Designing a minibinder against a Thermococcaceae DUF7508 protein

The chemical problem at this site was its mixed character: exposed hydrophobic side chains and loop backbone lay among both acidic and basic residues, so a charge that complemented one neighbour could repel the next. The target was a DUF7508 domain-containing protein from Thermococcaceae, and the binder was a 72-residue design that met it with two helices. All structures and outcomes here were computed, and none rested on a binding measurement.

Target sequence: MEGLKTTIAKGWFKFTKEDIFREAVNLYGVYELISGNGEILYVGVGNLRDELLTHLPSGSDPIMGASYFRYEVTENIDEAEKRQKALLDGYSKKHGELPRFNRKIRKRKS

Starting binder: QGIGNETEEEKEERKREQRIMIADLYRTVYRTAEAVVEALIGSEAETMAVMAKIDAGMIPVFKALLRIVANQ

A model of the two together, with the target as the first chain:
């Protein structure tokens, strides 16, 4: 509990195509999309660069209002999912609800 | 007891810090390479094409490093 991190330690990067290519690594991990006023809008997982690109206005799953991103690399997708749960649980405990874009049911791959 | 009188909590924090360091290294290598390639070529589009190839080569190396560290 006290030693477990419920936040991502890295600072914010600009949520642009150029900065995603330069700043995001294409390794597994967990990421947060952040609004211009500092609200965490979404917590997601996957191959970090690939997933972040999908959320741009031009992407396949846009998250409008995102101005920044940050992320944490994990060894594999299972660890990323554990980190996602921890971040979402921490957010809910603090704010009483999930981040805005985590409240929607997203279409599953199957 | 012995080497690494670490709690499980301290161990997980150390592993998180190591992953941060690895991501920092990746970004540093990428940015340094990009700056040199752009200086050599002078075209943003051509630089990005070269950087895609460099990035592809970096990925398996960094994945291997993550696995090594995770097994410590």
């Amino acid at each position: 509990m006290e030693g477990l991190k419920t936040t991502i330690a890295k600072g914010w990067f600009k949520f642009t195509k150029e900065d995603i290519f330069r700043e995001a690594v294409n390794l597994y991990g967990v990421y947060e999309l952040i609004s211009g006023n500092g609200e965490i809008l979404y917590v997601g997982v996957g191959n970090l660069r690939d997933e972040l690109l999908t959320h741009l206005p031009s992407g396949s799953d846009p998250i409008m209002g995102a101005s920044y991103f940050r992320y944490e690399v994990t060894e594999n997708i299972d660890e990323a999912e554990k980190r996602q749960k921890a971040l979402l649980d921490g957010y809910s405990k603090k704010h009483g609800e999930l981040p805005r874009f985590n409240r929607k049911i997203r279409k599953r791959k199957s | 007891q012995g080497i690494g009188n670490e709690t499980e909590e301290e161990k997980e924090e150390r592993k998180r810090e190591q992953r941060i360091m690895i991501a920092d290294l990746y970004r540093t290598v990428y940015r340094t390479a990009e700056a040199v390639v752009e200086a050599l070529i002078g075209s943003e589009a051509e630089t990005m094409a070269v950087m895609a190839k460099i990035d592809a080569g970096m990925i398996p190396v960094f994945k291997a490093l993550l696995r090594i560290v995770a097994n410590q």

Each mutant was made from, and compared with, the best design so far, called the template.

1. The first mutant changed arginine 27 to tyrosine in the binder's first helix. The arginine had rested against target Phe13 and Glu23 and hydrogen bonded to Tyr71, although it lay near the target's positive Lys10. The substitution was predicted to be damaging. The mutant could not be placed reliably, so it was only an inference that arginine's reach and hydrogen bonding outweighed the nearby like charge.

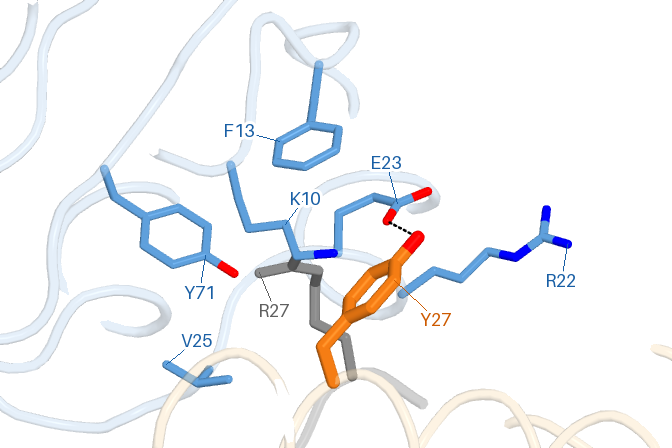
Arginine 27 to tyrosine, with the old side chain gray, the new one orange, and target residues including Lys10, Phe13, Glu23 and Tyr71 blue. Only one of the repeated predictions is pictured each time, with dashes for its possible hydrogen bonds; the text goes by what most predictions agree on, which may be fewer bonds.

2. Four substitutions came together: aspartate 24 to phenylalanine, tyrosine 26 to phenylalanine, phenylalanine 62 to alanine and alanine 70 to valine. In the first helix, Asp24 had paired with target Lys10, and Tyr26 had covered target Val25 and Leu27. In the second, Phe62 had met target Leu27, and Ala70 target Glu75. The combination was predicted to be damaging, and its binding geometry was uncertain. Removing a salt bridge and thinning the hydrophobic cover could each have contributed.

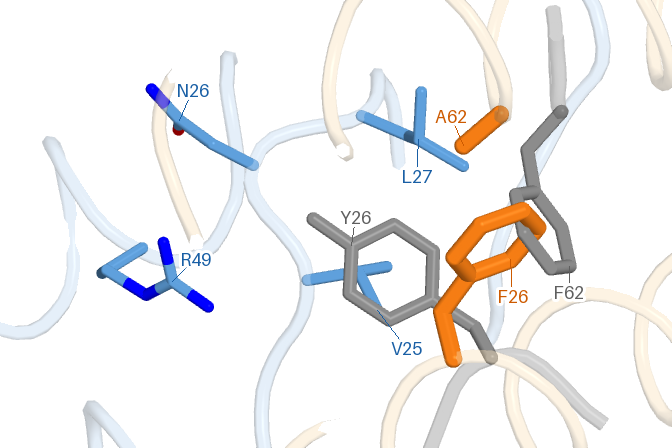
Tyrosine 26 to phenylalanine and phenylalanine 62 to alanine, beside target Val25, Asn26 and Leu27.

3. Changing aspartate 55 to glutamate lengthened a second-helix side chain that formed a salt bridge with target Arg49. This was predicted to be advantageous, and the mutant became the template. The bridge persisted, and binder Tyr26 gained a hydrogen bond to the backbone of target Asn26. The extra methylene may have let the charges pair while the helices settled more comfortably.

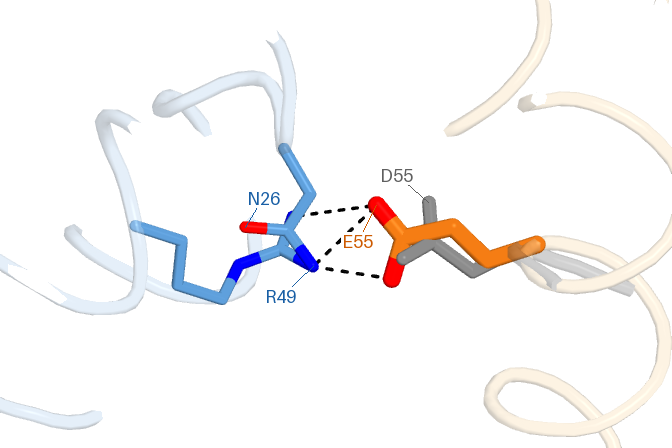
Aspartate 55 to glutamate, with target Asn26 and Arg49.

4. Arginine 31 to glutamate reversed a first-helix charge that had paired with target Glu23 while sitting close to target Arg22. The reversal was predicted to be tolerated, with no clear gain, and the template stayed. Glu31 now faced the like charge of target Glu23, and binder Lys63 lost contact with target Leu27. One repulsion had apparently replaced another.

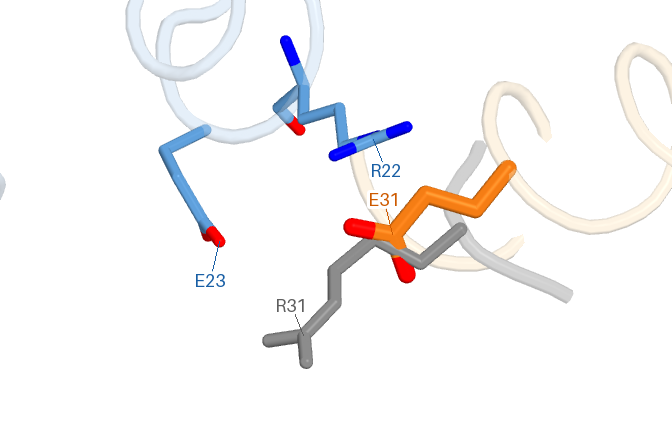
Arginine 31 to glutamate, with target Arg22 and Glu23.

5. This mutant combined glutamate 9 to methionine, arginine 31 to serine, glutamate 55 to aspartate and leucine 66 to arginine. The old residues had, respectively, grazed target Met1, paired with Glu23, paired with Arg49 and leaned on Val73. The set was predicted to be severely damaging, and no dependable complex emerged. Shortening the acid again and bringing a charge to a hydrophobic contact were plausible causes, though neither was isolated here.

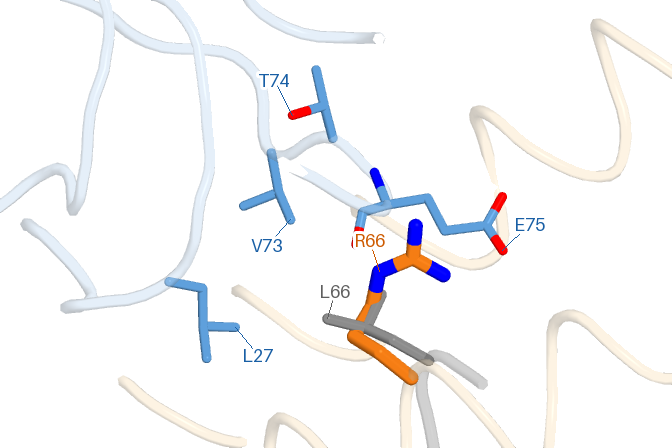
Leucine 66 to arginine, near target Leu27, Val73, Thr74 and Glu75.

6. Glutamate 55 to tryptophan replaced the partner of target Arg49 with a large aromatic ring. The predicted effect was damaging. Trp55 found no lasting contact, and binder Ala23 eased away from target Val73. Aromatic rings can stack against arginine, but this one seemed to offer nothing in return for the lost salt bridge.

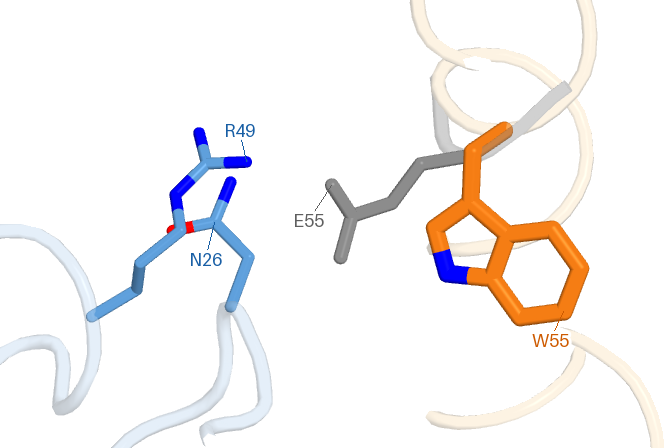
Glutamate 55 to tryptophan, with target Asn26 and Arg49.

7. Glutamate 55 to leucine put an aliphatic side chain where the acid had paired with target Arg49. It was predicted to be strongly damaging, leaving the binder without a well-defined position. Leucine suits a helix, so the likelier fault was its inability to complement the arginine's charge.

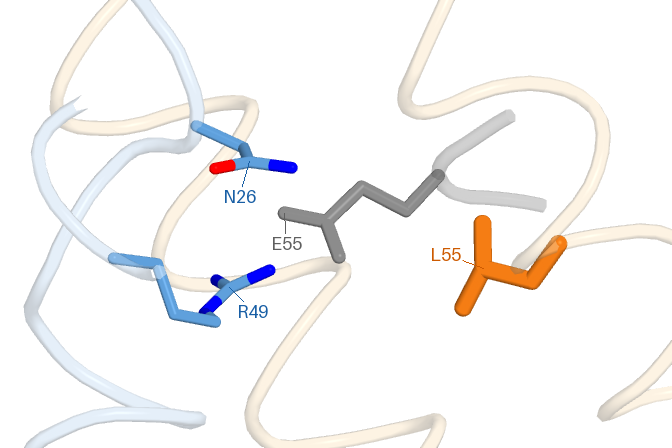
Glutamate 55 to leucine, overlaid on the template's pose, with target Asn26 and Arg49.

8. Tyrosine 26 to methionine altered the residue that lay across target Val25 and Leu27 and hydrogen bonded to the Asn26 backbone between them. This substitution was predicted to be damaging. Met26 kept the hydrophobic contacts but lost the hydrogen bond. A new salt bridge from binder Arg27 to target Glu23 and contact from binder Leu66 to target Glu75 did not compensate, suggesting that this loop preferred a rigid ring with a polar tip.

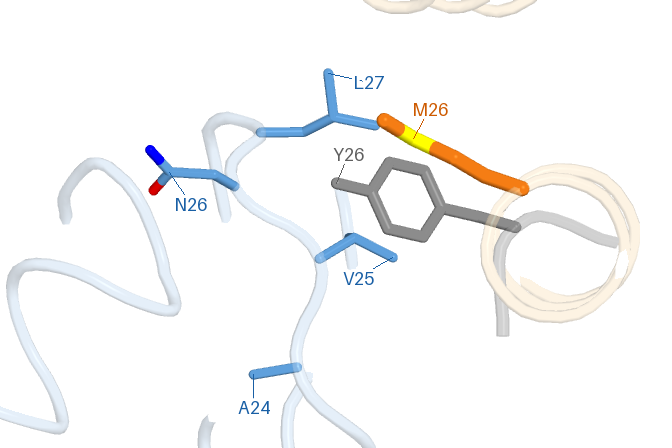
Tyrosine 26 to methionine, against target Val25, Asn26 and Leu27.

9. Glutamate 55 to arginine reversed the binder's side of the salt bridge with target Arg49. The change was predicted to be severely damaging. No trustworthy arrangement was obtained, but repulsion between the two arginines was the natural inference.

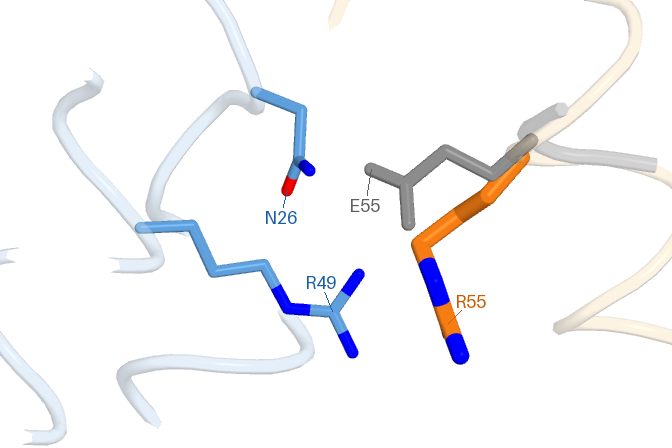
Glutamate 55 to arginine, with target Asn26 and Arg49.

10. The next mutant carried glutamate 9 to phenylalanine, glutamate 34 to tryptophan, glutamate 55 to aspartate and isoleucine 59 to threonine. Apart from the Glu55 bridge to target Arg49, the old contacts were faint: Glu9 with target Met1, Glu34 with target Arg22, and Ile59 with target Asn26 and Leu27. Together the substitutions were predicted to be damaging. Trp34 reached target Phe21, Asp55 kept the bridge, Thr59 stayed marginal and Phe9 made no persistent contact. The return to the shorter acid might have been enough to explain the decline.

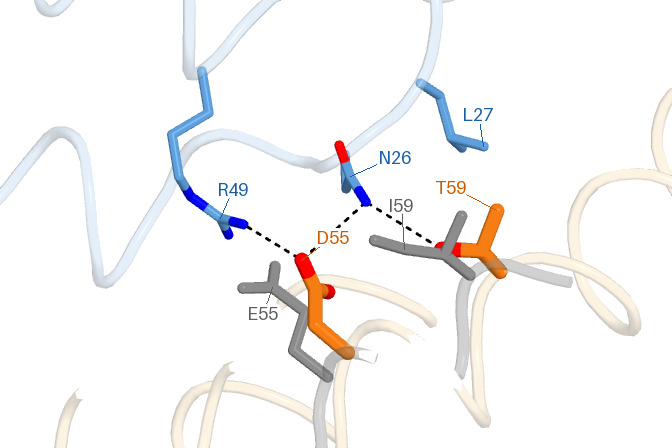
Glutamate 55 to aspartate and isoleucine 59 to threonine, with target Asn26, Leu27 and Arg49.

11. Arginine 19 to valine was combined with tyrosine 26 to phenylalanine, lysine 63 to glutamate and leucine 66 to aspartate. Arg19, in the first helix, had paired with target Glu72, hydrogen bonded to the Val73 backbone and touched Thr74. Tyr26 had engaged the target loop from Val25 to Leu27, while Lys63 had met target Leu27 and Leu66 target Val73. This mutant was predicted to be highly damaging and could not be positioned with confidence. Stripping both polar and hydrophobic partners from the target's strand probably contributed, although the four effects were inseparable.

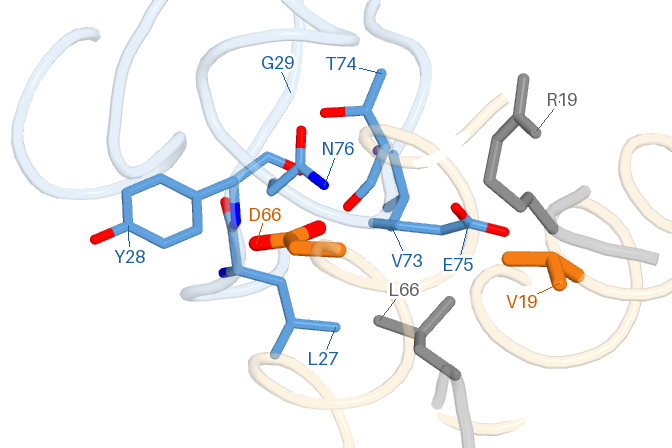
Arginine 19 to valine and leucine 66 to aspartate, overlaid on the template's pose, near target Leu27, Val73, Thr74 and Glu75.

12. Glutamate 13 to threonine, arginine 27 to histidine, tyrosine 30 to glutamine and leucine 66 to lysine were made together. Glu13 had brushed target Leu4 and Lys5, and Arg27 had engaged target Phe13, Glu23 and Tyr71. Tyr30 had rested on target Phe21 and Arg22, and Leu66 on target Val73. The result was predicted to be severely damaging, with no reliable placement. Reduced reach at 27, a missing ring at 30 and a new charge at 66 were all possible causes.

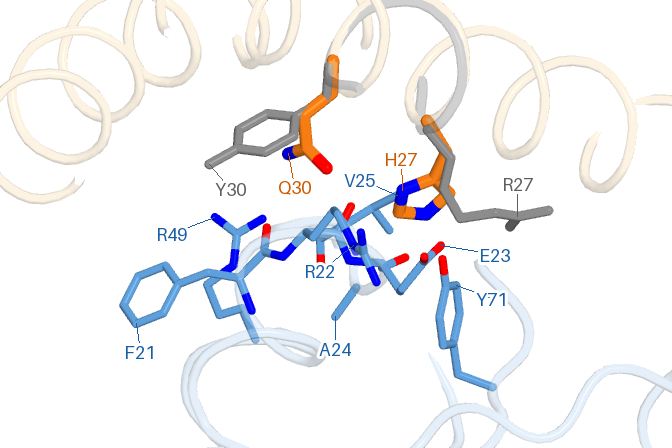
Arginine 27 to histidine and tyrosine 30 to glutamine, overlaid on the template's pose, near target Phe21, Arg22, Glu23 and Tyr71.

13. Arginine 31 to glutamine neutralized the side chain that paired with target Glu23 beside the like-charged Arg22. It was predicted to be strongly advantageous, and this mutant became the template. Gln31 lay against target Arg22 and hydrogen bonded to its backbone and to Glu23. Binder Arg27 gained a salt bridge to target Glu23 and binder Leu66 reached target Glu75, while binder Ala23 loosened from target Val73. Unlike arginine or glutamate, a neutral amide could presumably engage these adjacent opposite charges without repelling either.

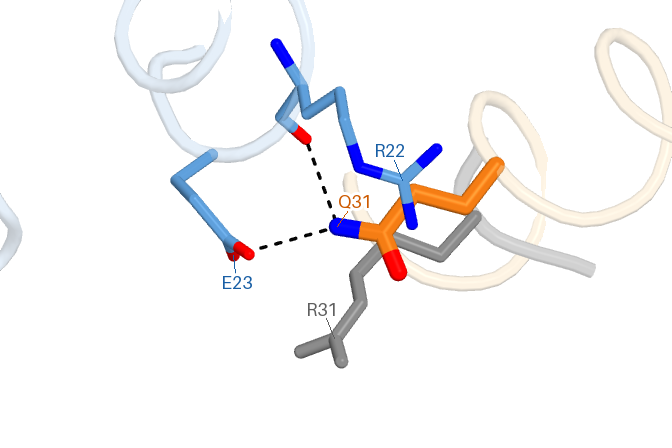
Arginine 31 to glutamine, with target Arg22 and Glu23.

14. This mutant brought together glutamate 9 to lysine, alanine 23 to glutamine, tyrosine 26 to alanine and glutamine 31 to arginine. Glu9 had lacked a stable partner, Ala23 had skimmed target Val25 and Val73, Tyr26 had held the target's Val25 to Leu27 loop, and Gln31 had bonded to target Arg22 and Glu23. The combination was predicted to be strongly damaging. Gln23 gained packing and backbone hydrogen bonds with target Tyr71 and Val73, but Ala26 scarcely reached target Val25, and Lys9 and Arg31 had no steady partners. Binder Glu12 and Arg19 also approached like charges at target Glu79 and Arg83. The losses at 26 and 31 probably outweighed any gain at 23.

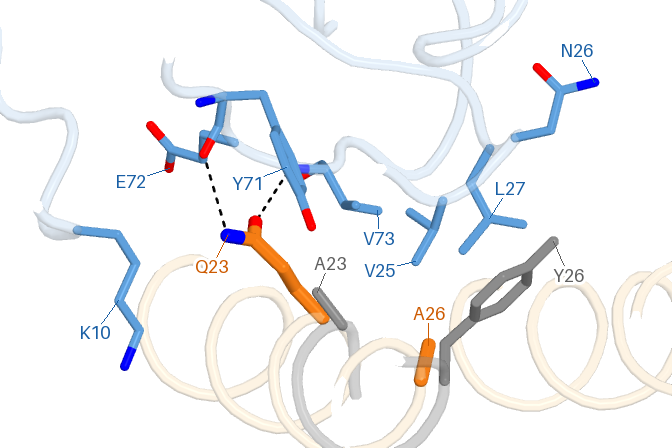
Alanine 23 to glutamine and tyrosine 26 to alanine, near target Val25, Leu27, Tyr71 and Val73.

15. Glutamate 34 to tyrosine, valine 36 to isoleucine and glutamate 38 to aspartate in the first helix accompanied glycine 57 to valine in the second. Only Glu34 had consistently contacted the target, through a salt bridge with Arg22. The set was predicted to be advantageous, and all four entered the template. None of the new side chains held a steady target contact, and binder Gln31 lost its hydrogen bond to target Glu23, so the contacts did not explain the gain. Firmer packing within the binder was one possibility.

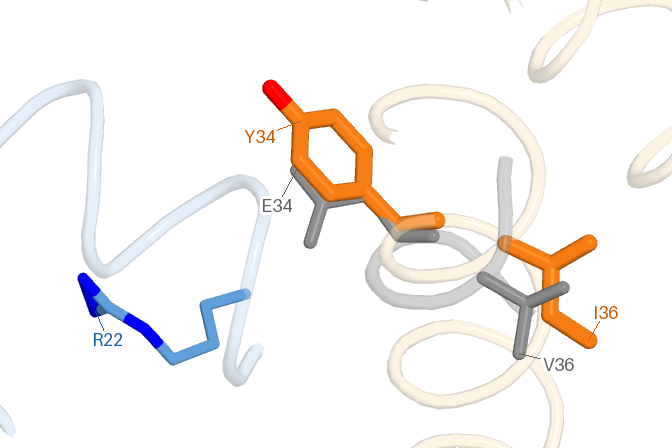
Glutamate 34 to tyrosine and valine 36 to isoleucine, with target Arg22.

16. Alanine 23 to glycine removed a first-helix methyl group in light contact with target Val25, Tyr71 and Val73. The predicted effect was damaging. Gly23 still skimmed the valines, but binder Arg27 lost its hydrogen bond to target Tyr71, even as binder Arg19 settled against target Val73 and binder Gln31 regained target Glu23. Glycine's flexibility may have loosened the helix in the middle of the interface.

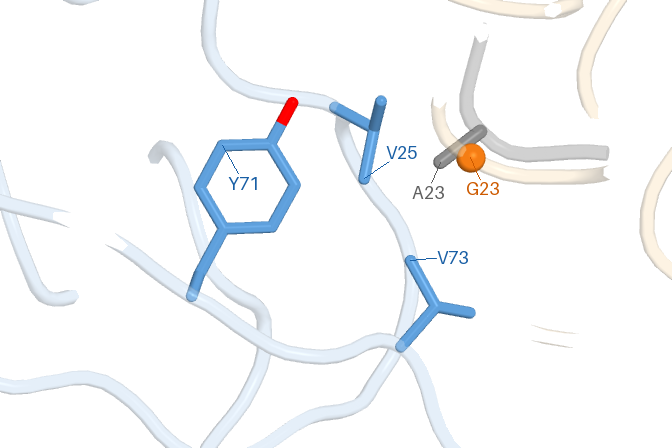
Alanine 23 to glycine, with target Val25, Tyr71 and Val73.

17. Glutamine 31 to arginine and glutamate 55 to aspartate were joined by isoleucine 59 to glutamine and alanine 70 to tyrosine. The old residues had, in order, bonded to the target's Arg22 backbone, paired with Arg49, grazed Asn26 and Leu27, and touched Glu75. The mutant was predicted to be severely damaging. Arg31 and Asp55 formed salt bridges with target Glu23 and Arg49, Gln59 hydrogen bonded to target Asn26 and Asn47, and Tyr70 stayed on target Glu75. However, binder Arg16 and Tyr26 lost their bonds to the backbone of target Thr7 and Asn26. Undoing two earlier gains was the likeliest explanation.

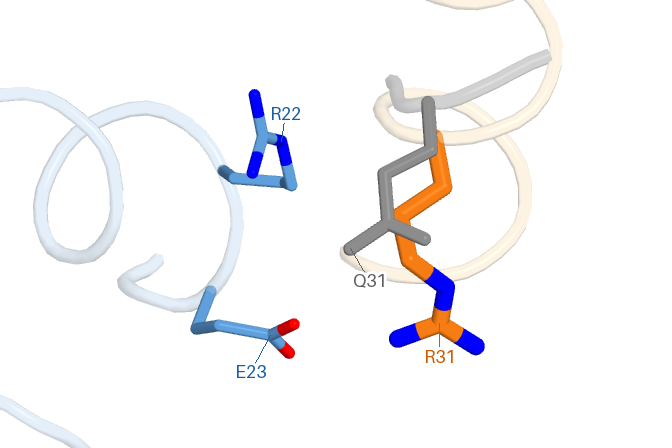
Glutamine 31 to arginine, with target Arg22 and Glu23.

18. Glutamate 55 to tyrosine exchanged the acid paired with target Arg49 for a phenol. This was predicted to be highly damaging. Tyr55 lay against target Val25 and Arg49 and hydrogen bonded to the backbone of Ala24 and Asn26. Meanwhile, binder Tyr26 lost its hold on target Asn26 and Leu27, and binder Arg27 its bridge to target Glu23. Besides sacrificing a charge pair, the new ring seemed to compete with Tyr26 for the same loop.

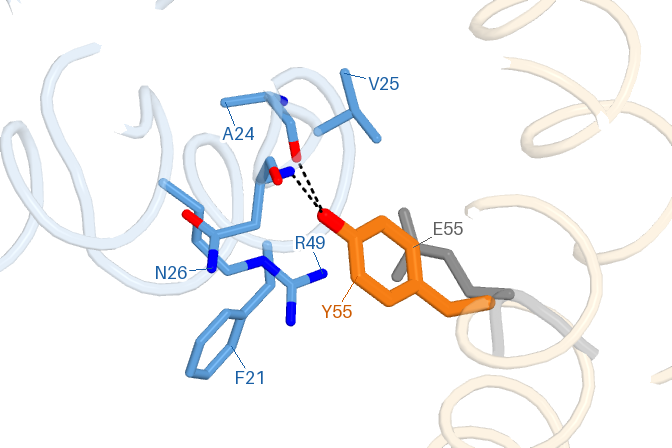
Glutamate 55 to tyrosine, with the template overlaid on the mutant's pose, near target Ala24, Val25, Asn26 and Arg49.

19. Leucine 66 to arginine, made alone, changed the second-helix residue resting on target Val73. It was predicted to be severely damaging. Arg66 only brushed target Leu27, Thr74 and Glu75, and the binder shifted. Its Tyr30 found hydrogen bonds to target Phe21 and Arg49, but its Arg19 lost the links to target Glu72 and Val73, and its Arg16 the bond to target Thr7. A long, charged side chain apparently could not occupy this hydrophobic spot without dislodging the first helix too.

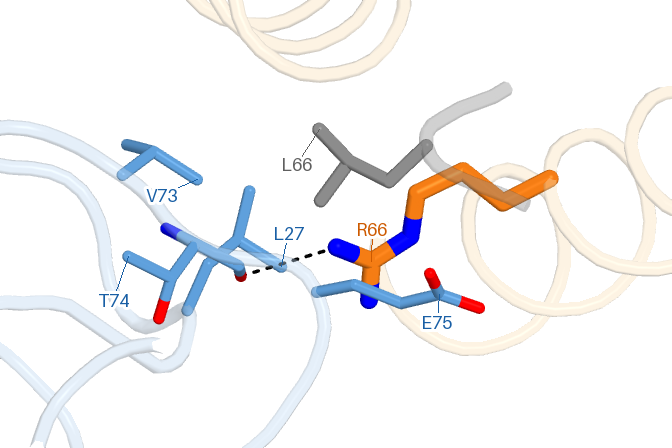
Leucine 66 to arginine, with target Leu27, Val73, Thr74 and Glu75.

The best design overall was mutant 15, which was predicted to be far better than the start and had a confidently modelled interface. It carried aspartate 55 to glutamate, arginine 31 to glutamine, glutamate 34 to tyrosine, valine 36 to isoleucine, glutamate 38 to aspartate and glycine 57 to valine.

Final binder: QGIGNETEEEKEERKREQRIMIADLYRTVYQTAYAIVDALIGSEAETMAVMAKIEAVMIPVFKALLRIVANQ

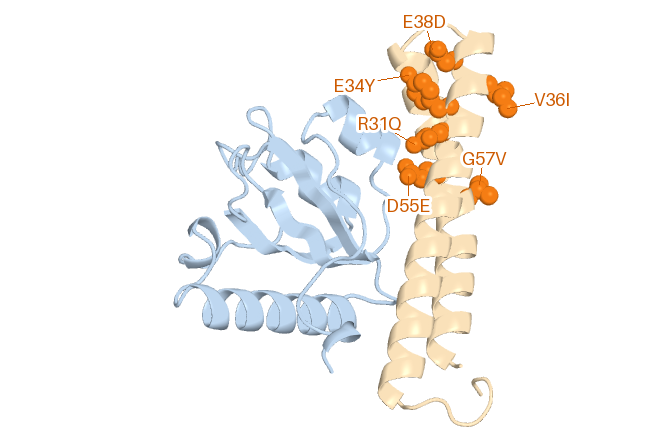
The final complex, with the target pale blue, the binder pale orange and side chains that differ from the start as orange spheres.

The predictions favored a hydrophobic centre framed by well-matched polar groups. Binder Tyr26, Phe62 and Leu66 covered target Val25, Leu27 and Val73, with the tyrosine also bonding to the loop backbone. Around them, the preferred residues were glutamate at 55 to reach target Arg49, neutral glutamine at 31 beside target Arg22 and Glu23, and arginine at 27 for target Glu23 and Tyr71. Binder Arg16 and Arg19 paired with target Glu72, and binder Asp24 with target Lys10, although these three, like Phe62, were never varied alone. The substitutions at 34, 36, 38 and 57 were supported only as a group.

The predictions disfavored hydrophobic, aromatic or positive residues at binder position 55, a charge at 66, glycine at 23, methionine at 26 and tyrosine at 27. They generally favored preserving the existing hydrogen bonds to the target's backbone over adding new contacts at their expense.